# A nanobody against a Picosynechococcus PIN domain protein

A site on this PIN domain protein from an unclassified Picosynechococcus poses a problem of mixed chemistry. The target's sequence intersperses oily side chains with acids, amides and lysines. A binder has to bury nonpolar surface without stranding polar groups or forcing like charges together.

Target sequence: MSQNLFVDTNIFLYRVLKNIKDDPEDFARKKKIATKVTEFENIFISTQVVNEVSANLIKKANFKEVDIRRFTDSLYKHYQIIQIDYDVFLEASHLREKYYFSYWDSLIIASALKVNVELLYSEDMHHGLVVDNQLTIINPFEPSSKL

Starting nanobody (VHH) sequence: QVQLVESGGGLVQAGDSLRLSCAASGRTSRINIMAWFRQAPGKEREFVAAILVIIETTYYADSVRGRFTISKDNAKNTVNLRMNSLKSEDTAIYYCAATRSLSVFRIAQPGLYQYWGQGTQVTVSS

Computed backbone of the complex, before any changes:
């Protein structure tokens, strides 16, 4: 259990998108980290991540539907995919009440809690936050963190 | 399965710097967190610093923040502790530790760590 990792959408976007130019040195740094993270052996992602990455590939990388089907197949072969179901929706609602997470973030966090993961990598959530004395949220692109 | 060997300890004056190294060997591919702990005579082993091996995020005890730096050397499979502005209260045996766990919220707890080195003595004299 403690060796499983949950990974959010933006981490995959850095790995799969190749044409961001605003800061190419920072992008290259983040792409290296994202590649290492997404090659970890025991990774969970949610269907929300599948949807968001796929939508970005269509819009920003001009993926055709054959490419999307191949990408989806690759994700299901390499990662454990968590569907957002009734229990996840209810847990997400409780998390929003307790922690004031955004709607979409709460679904990712609830999914990670459901599979008893203790580490979630996400760029856009509160770096270092501990949820329910179980899940630590880490921005993998931050060079250091405070306890 | 995993062997940790510390080096770099010694006797220094207050205000000096010292660099400790921890060489990891064996089945290290599953190690996710490496840390330094220290134990002064008559005291419990206390957390000093830790690093998440893959993403290299670092953590520090409040007593050493700003003075100590933990870093990883991927080429040598080592984790280093650079200790600046040393004080007499830093005198201790320093231990390298490692775990396969991803439980970051327990990172300061000795019980998280599965593998330990033999320790290296650091003595800071006035």
């Amino acid at each position: 259990m403690s060796q499983n990792l949950f990974v959010d959408t933006n981490i995959f976007l850095y790995r799969v998108l190749k044409n961001i130019k605003d800061d190419p040195e920072d992008f290259a740094r983040k792409k290296k980290i994202a590649t290492k993270v997404t090659e970890f052996e025991n990774i969970f992602i949610s269907t929300q991540v599948v949807n968001e990455v796929s939508a970005n590939l269509i819009k920003k990388a001009n993926f055709k539907e054959v490419d999307i089907r191949r990408f989806t197949d690759s994700l299901y072969k390499h990662y454990q995919i968590i569907q957002i179901d009734y229990d996840v929706f209810l847990e997400a609602s409780h998390l929003r009440e307790k922690y004031y997470f955004s709607y979409w973030d709460s679904l990712i966090i609830a999914s990670a809690l459901k599979v008893n993961v203790e580490l979630l990598y996400s760029e856009d959530m509160h770096h270092g936050l501990v949820v329910d004395n179980q899940l630590t949220i880490i921005n993998p692109f931050e060079p250091s963190s405070k306890l | 399965q995993v062997q940790l060997v510390e080096s770099g300890g010694g006797l220094v004056q207050a205000g000096d710097s010292l660099r400790l190294s921890c060489a990891a060997s064996g089945r290290t591919s599953r190690i996710n967190i490496m840390a330094w702990f220290r134990q002064a005579p008559g005291k419990e082993r206390e957390f000093v610093a830790a690093i998440l091996v893959i993403i290299e995020t670092t953590y520090y005890a409040d007593s050493v923040r700003g003075r100590f730096t933990i870093s990883k050397d991927n080429a040598k499979n080592t984790v280093n502790l650079r200790m600046n502005s040393l004080k007499s209260e830093d005198t201790a045996i320093y231990y390298c530790a490692a775990t396969r766990s991803l439980s970051v919220f327990r990172i300061a707890q000795p019980g998280l760590y599965q593998y330990w080195g033999q320790g290296t003595q650091v003595t800071v004299s006035s």

All structures and effects described here came from a computational model, so they are plausible predictions that no experiment has checked. Residues are numbered sequentially along each chain, with no antibody numbering scheme. Each round made a single mutation in the template, meaning the best nanobody up to that point. The starting design could not be placed on the target with confidence.

## The CDR2 and CDR3 loops

Round 1 made T57D in CDR2, which scored below the starting design. Neither the threonine nor the aspartate version had a reliable binding mode, so there were no contacts to explain the difference. The starting design remained the template.

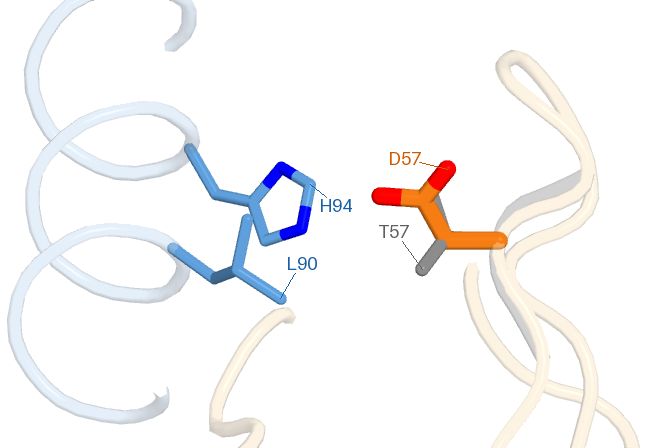
T57D near target L90 and H94, with the old binder laid onto the new pose, the old side chain in gray, the new one in orange and target residues in blue. Here and below, any dashes link polar atoms that lie close in one sampled model; a bond that most other predictions lack is treated as absent in the text.

In round 2, F105H in CDR3 raised predicted affinity sharply. With phenylalanine the model had not settled on a complex. The histidine lay against target E118, V130 and Q134 and hydrogen-bonded to the backbone of N133 and Q134, while its own backbone bonded to target T136. Histidine keeps a flat ring but adds nitrogens that can pair with exposed peptide groups, which probably suited this partly polar patch. This variant became the template.

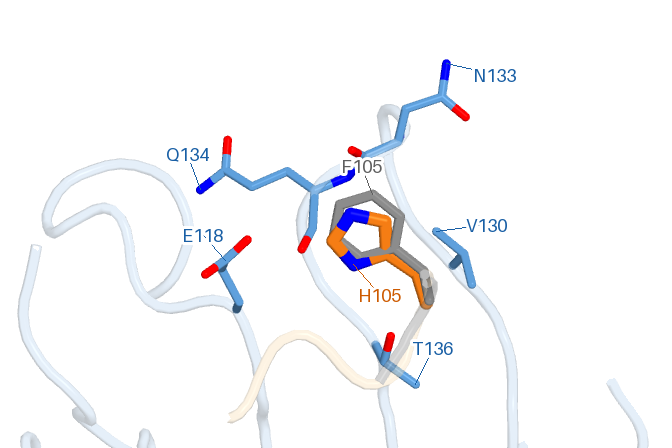
F105H with target E118, V130, N133, Q134 and T136.

Round 3 tested S103D, also in CDR3, and predicted affinity fell steeply. The serine had hydrogen-bonded to target E118, whereas the aspartate variant had no dependable placement. Setting a larger, negatively charged group beside that glutamate likely caused repulsion.

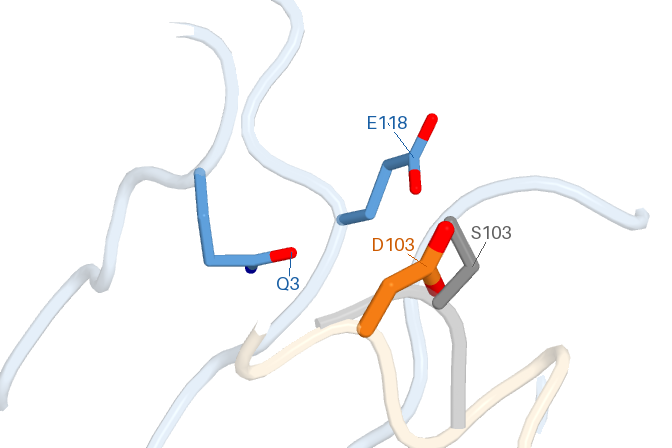
S103D with target Q3 and E118.

I107P, the CDR3 mutation of round 4, scored far below the template. The isoleucine had only grazed target L147, yet with proline the model lost its confidence in the whole complex. Proline restricts the backbone and removes an amide hydrogen, so a change in loop shape was a likelier cause than the loss of that faint contact.

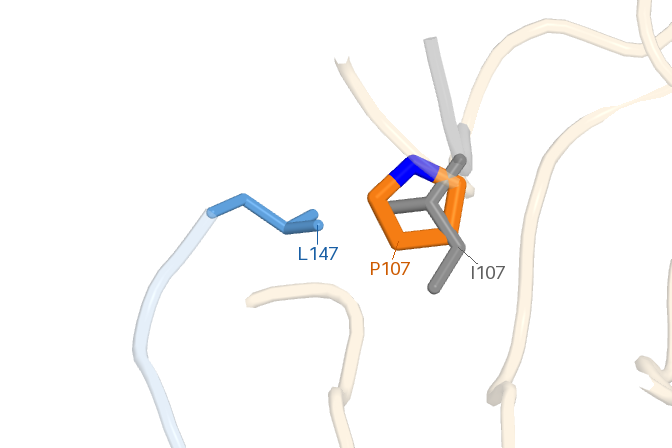
T hat I107P variant laid onto the earlier design's pose, with target L147.

Round 5 brought T58H to CDR2 and was expected to reduce affinity. The threonine had formed backbone-to-backbone hydrogen bonds with P143 and S145 in the target's C-terminal tail, and also bonded to the P143 backbone through its side chain. Histidine kept these interactions and added packing against P143 and S144, so the contacts did not account for the decline. Threonine, which favors extended backbones, may have supported the pairing better, and it was retained.

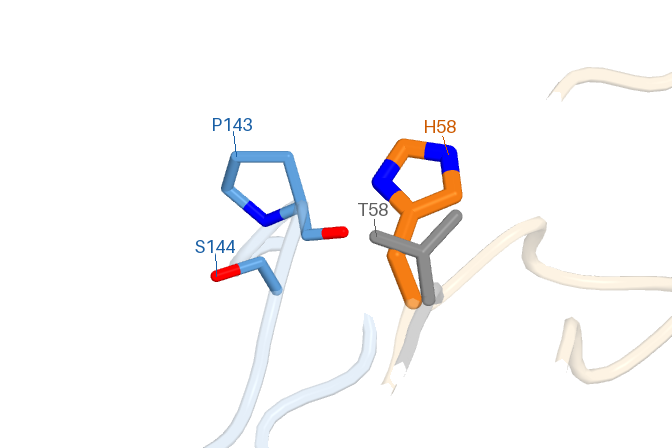
T58H with target P143 and S144.

## CDR3 between target E118 and L147

With H105D in round 6, predicted affinity dropped a long way. The histidine's packing on target E118, V130 and Q134 and its hydrogen bonds to the target backbone gave way to an uncertain binding mode. Aspartate has no ring, cannot donate a side-chain hydrogen bond and would carry negative charge toward E118. Any of these could have contributed.

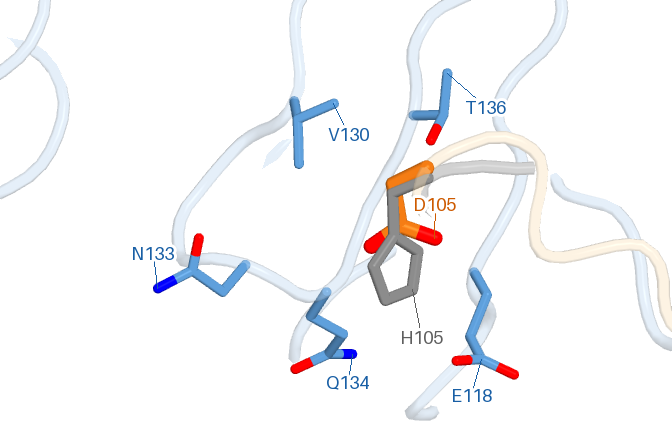
The H105D variant laid onto the earlier design's pose, with target E118, V130, N133, Q134 and T136.

Round 7 introduced I107V, which scored below the template. The shorter valine made no lasting contact where isoleucine had brushed target L147. The neighboring binder residue A108 also lost its packing on L147, although binder I54 gained contact with target K36. Isoleucine may have helped position this end of the loop.

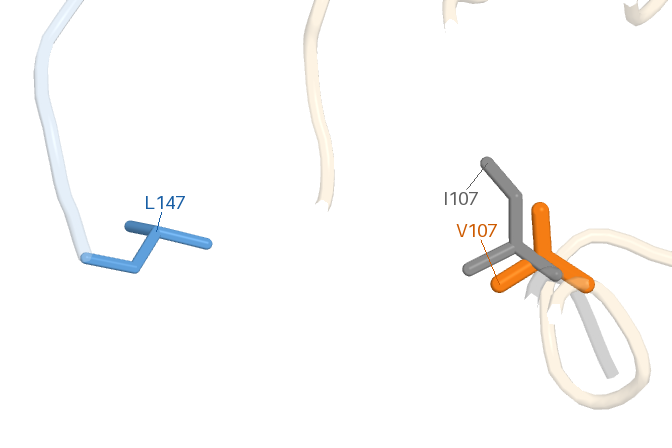
I107V with target L147.

S103Y followed in round 8 and was expected to reduce affinity greatly. The serine's hydrogen bond to target E118 was gone, and no trustworthy arrangement emerged. Tyrosine also offers a hydroxyl, but at the far end of a large ring. Together with the aspartate result, this suggested a tight space beside E118.

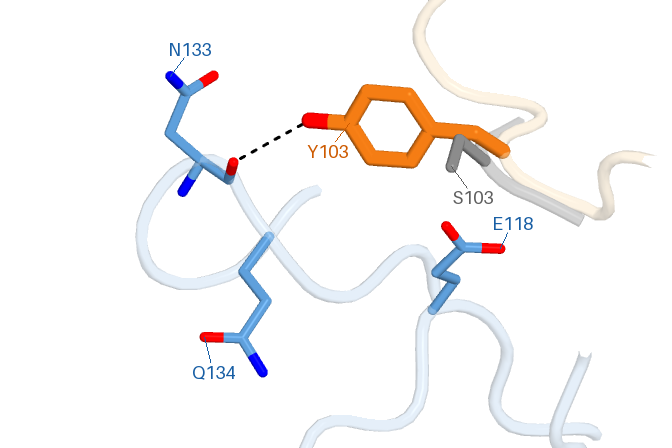
S103Y with target E118, N133 and Q134.

Predicted affinity fell with I107R in round 9. Arginine found no stable partner in place of the isoleucine's slight contact with target L147. Binder V104 gained packing on target I138, and H105 on target N133. However, framework residue F47 lost target L147, and binder T57 lost both its bond to the target E142 backbone and its packing on S144. All the substitutions tried at 107 had done worse than isoleucine, which pointed to an indirect role in supporting the binding geometry. The template still carried only F105H.

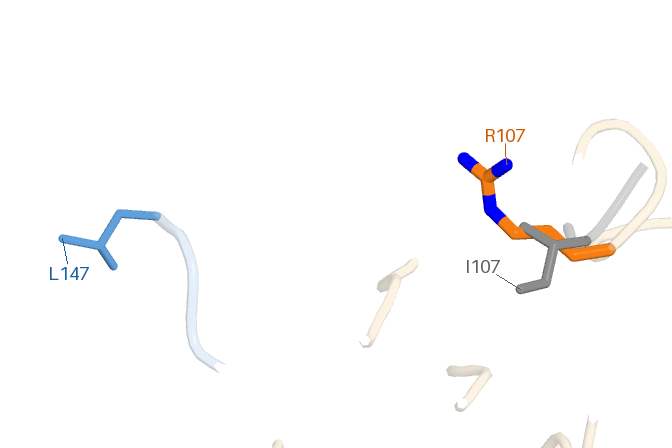
I107R with target L147.

## CDR1 and the polar contacts of CDR3

Round 10 made R30N in CDR1, and it scored above the template. The arginine had formed a salt bridge with target E41, while the asparagine had no persistent target contact. Elsewhere, binder I54 gained packing on target K36. Exposed salt bridges often contribute little, because both charges are already well solvated, and releasing this one may have let CDR2 settle differently. The contacts did not establish that explanation. R30N was carried forward.

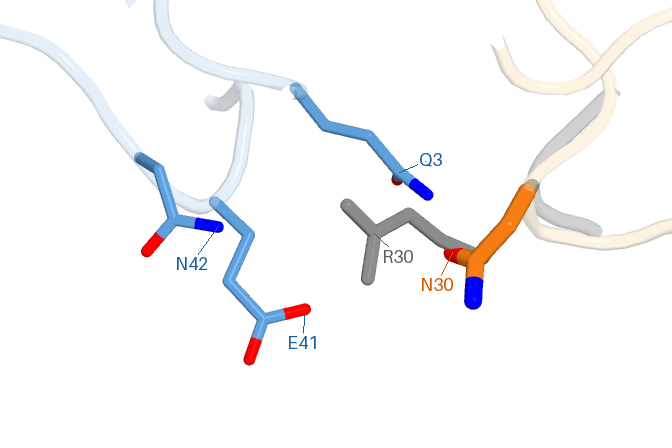
R30N with target Q3, E41 and N42.

In round 11, H105N scored well below the new template. In that template the histidine rested on target V130, N133 and Q134. Asparagine kept only the V130 packing and the backbone hydrogen bond to target T136. Since phenylalanine, aspartate and asparagine had all fared much worse than histidine, the position appeared to need both a ring and polar atoms.

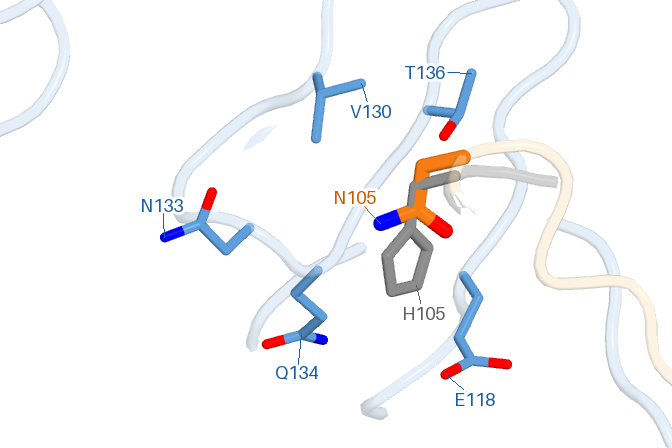
H105N with target E118, V130, N133, Q134 and T136.

## CDR2 at target Y121 and the tail

The CDR2 mutation I55V, in round 12, was expected to enhance affinity. Valine packed on target Y121 and P140 just as isoleucine had, and binder L52 gained contact with target I138. Removing one carbon preserved the branched, nonpolar character and perhaps let the loop sit closer. The template now held F105H, R30N and I55V.

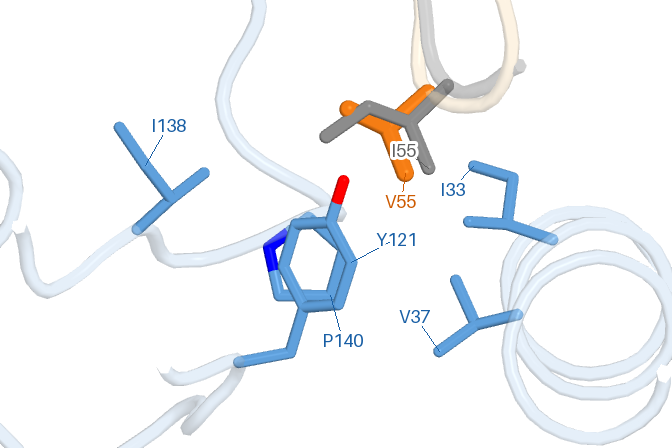
I55V with target I33, V37, Y121, I138 and P140.

Round 13 tried T57Q, and predicted affinity went down. The threonine had packed on target S144. Glutamine kept that contact, added packing on target E142 and hydrogen-bonded to the backbone of N139 and E142. At the same time, binder L52 lost target I138, binder Y59 lost target K146, and H105 lost its bond to the target Q134 backbone. The longer side chain seemed to gain local contacts at the expense of the wider fit, so threonine stayed.

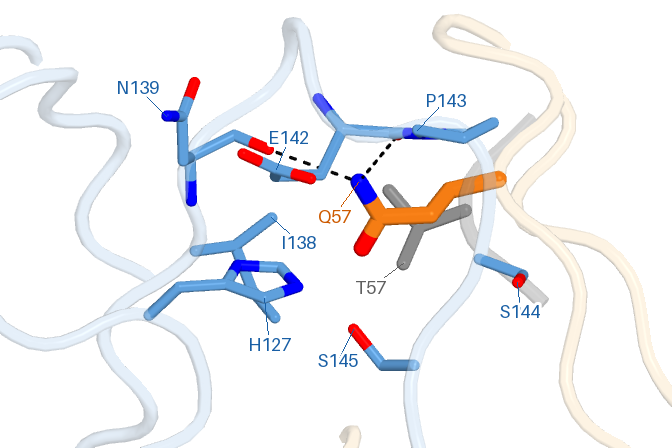
T57Q with target N139, E142, P143 and S144.

## The surface around target L5 and F40

S103A in round 14 left predicted affinity essentially unchanged. Alanine packed against target E118 where serine had hydrogen-bonded to it, and binder I54 lost contact with target F40. The hydroxyl therefore looked dispensable. Given the aspartate and tyrosine results, small size without negative charge was probably what mattered. The template kept its serine.

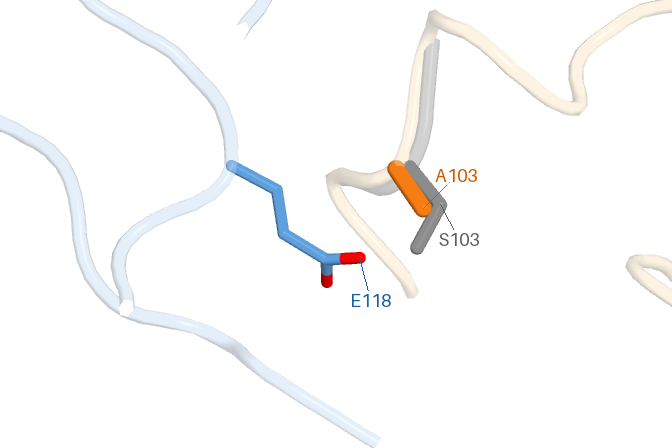
S103A with target E118.

Round 15 made V55Y, which scored far below the template. Valine had fitted against target Y121 and P140, but the tyrosine variant could not be positioned reliably. Valine had also outperformed isoleucine, so the results were consistent with a shallow recess that had little room for a ring.

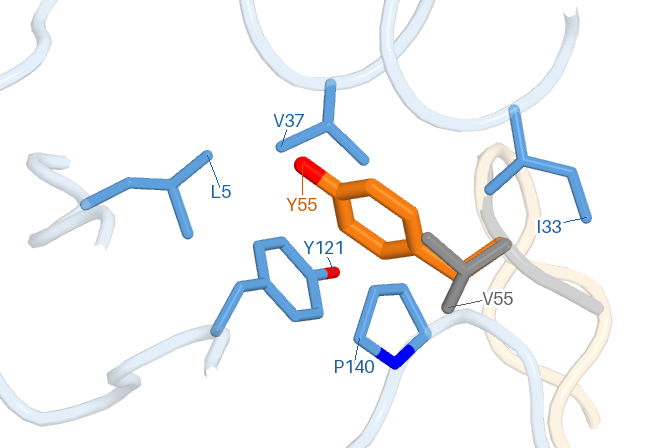
The V55Y variant laid onto the earlier design's pose, with target L5, I33, V37, Y121 and P140.

A large fall in predicted affinity accompanied S101Y, the CDR3 mutation of round 16. The serine had made only marginal contact with target Q3, and tyrosine left the binding mode unresolved. The ring may have crowded the target's N-terminus or disturbed CDR3 itself, but the contacts could not distinguish these causes.

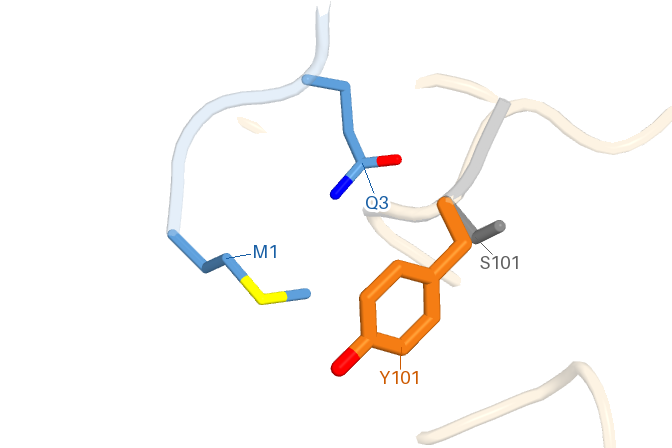
The S101Y variant laid onto the earlier design's pose, with target M1 and Q3.

L102G, one position along in round 17, was expected to reduce affinity severely. The leucine had packed on target Q3, L5, F40 and L119, and with glycine no convincing complex formed. It had likely served as a hydrophobic anchor, although glycine's added flexibility could also have unsettled the loop.

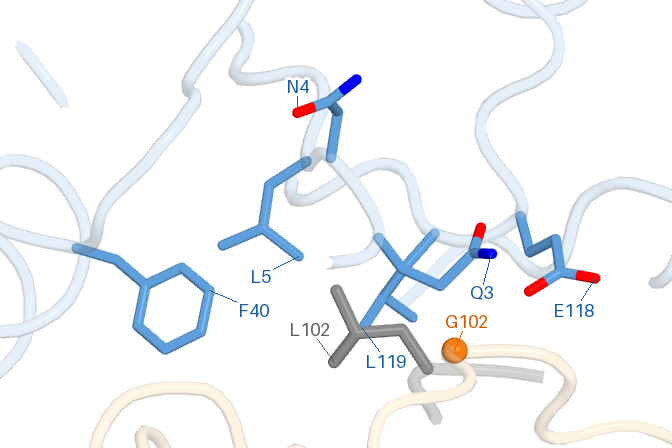
L102G with target Q3, L5, F40 and L119.

In round 18, I54L in CDR2 raised predicted affinity. The isoleucine had packed on target K36 and F40. Leucine kept both, reached target V37 and formed a hydrogen bond to K36 through its own backbone. Binder E56 gained a salt bridge with target K36, while binder N32 lost contact with F40. The two side chains are isomers, so moving the branch away from the backbone probably improved the fit to this helix. I54L joined the template.

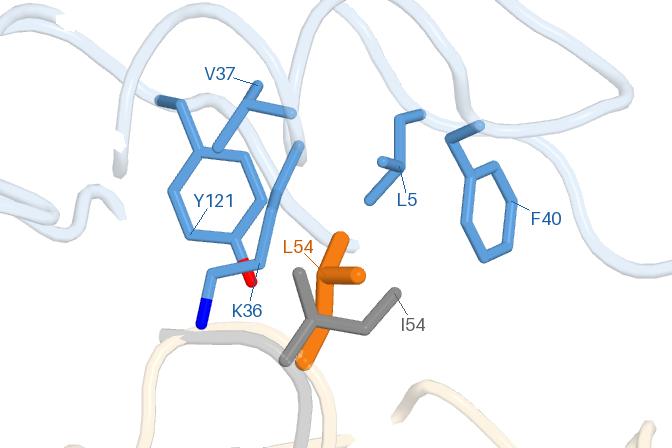
I54L with target L5, K36, V37, F40 and Y121.

## The whole interface

The best design combined R30N, I54L, I55V and F105H. It scored far above the starting nanobody and had a confidently predicted interface.

Final sequence: QVQLVESGGGLVQAGDSLRLSCAASGRTSNINIMAWFRQAPGKEREFVAAILVLVETTYYADSVRGRFTISKDNAKNTVNLRMNSLKSEDTAIYYCAATRSLSVHRIAQPGLYQYWGQGTQVTVSS

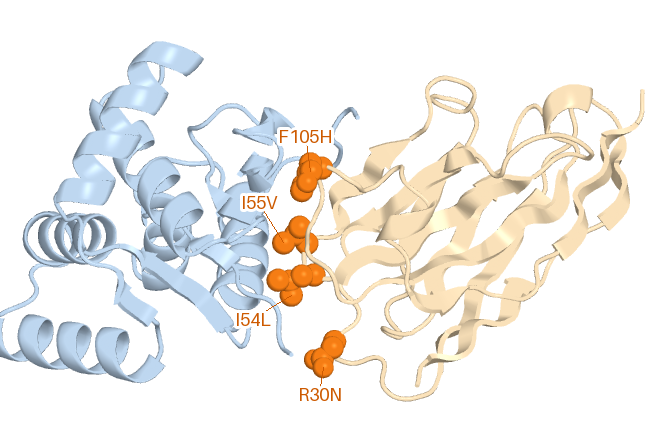
The final complex, with the target in pale blue, the binder in pale orange and the side chains that differ from the start as orange spheres.

The predictions favored aliphatic side chains of the right shape on the target's nonpolar surface. Binder L102 covered target L5, F40 and L119, with V104 beside it on L119 and T136. Leucine suited position 54 against target K36, V37 and F40, and compact valine suited position 55 against Y121 and P140.

Among the polar contacts, the model strongly preferred histidine at 105, where it could both pack near target V130 and bond to the backbone of N133 and Q134. Position 103 needed a small, uncharged residue beside target E118, either serine or alanine. Binder E56 paired with target K36, although it was never varied. Along the target's tail, threonines were preferred at 57 and 58, with T58 pairing with the backbone, while binder Y59, F47 and A108 gathered around target L147.

The predictions argued against acids at 103 or 105, tyrosine at 55, 101 or 103, glycine at 102, and proline, valine or arginine in place of I107. They also gave no reason to pursue contacts for their own sake: larger residues at 57 and 58 touched more of the target and scored lower, whereas giving up the salt bridge at 30 was expected to enhance affinity.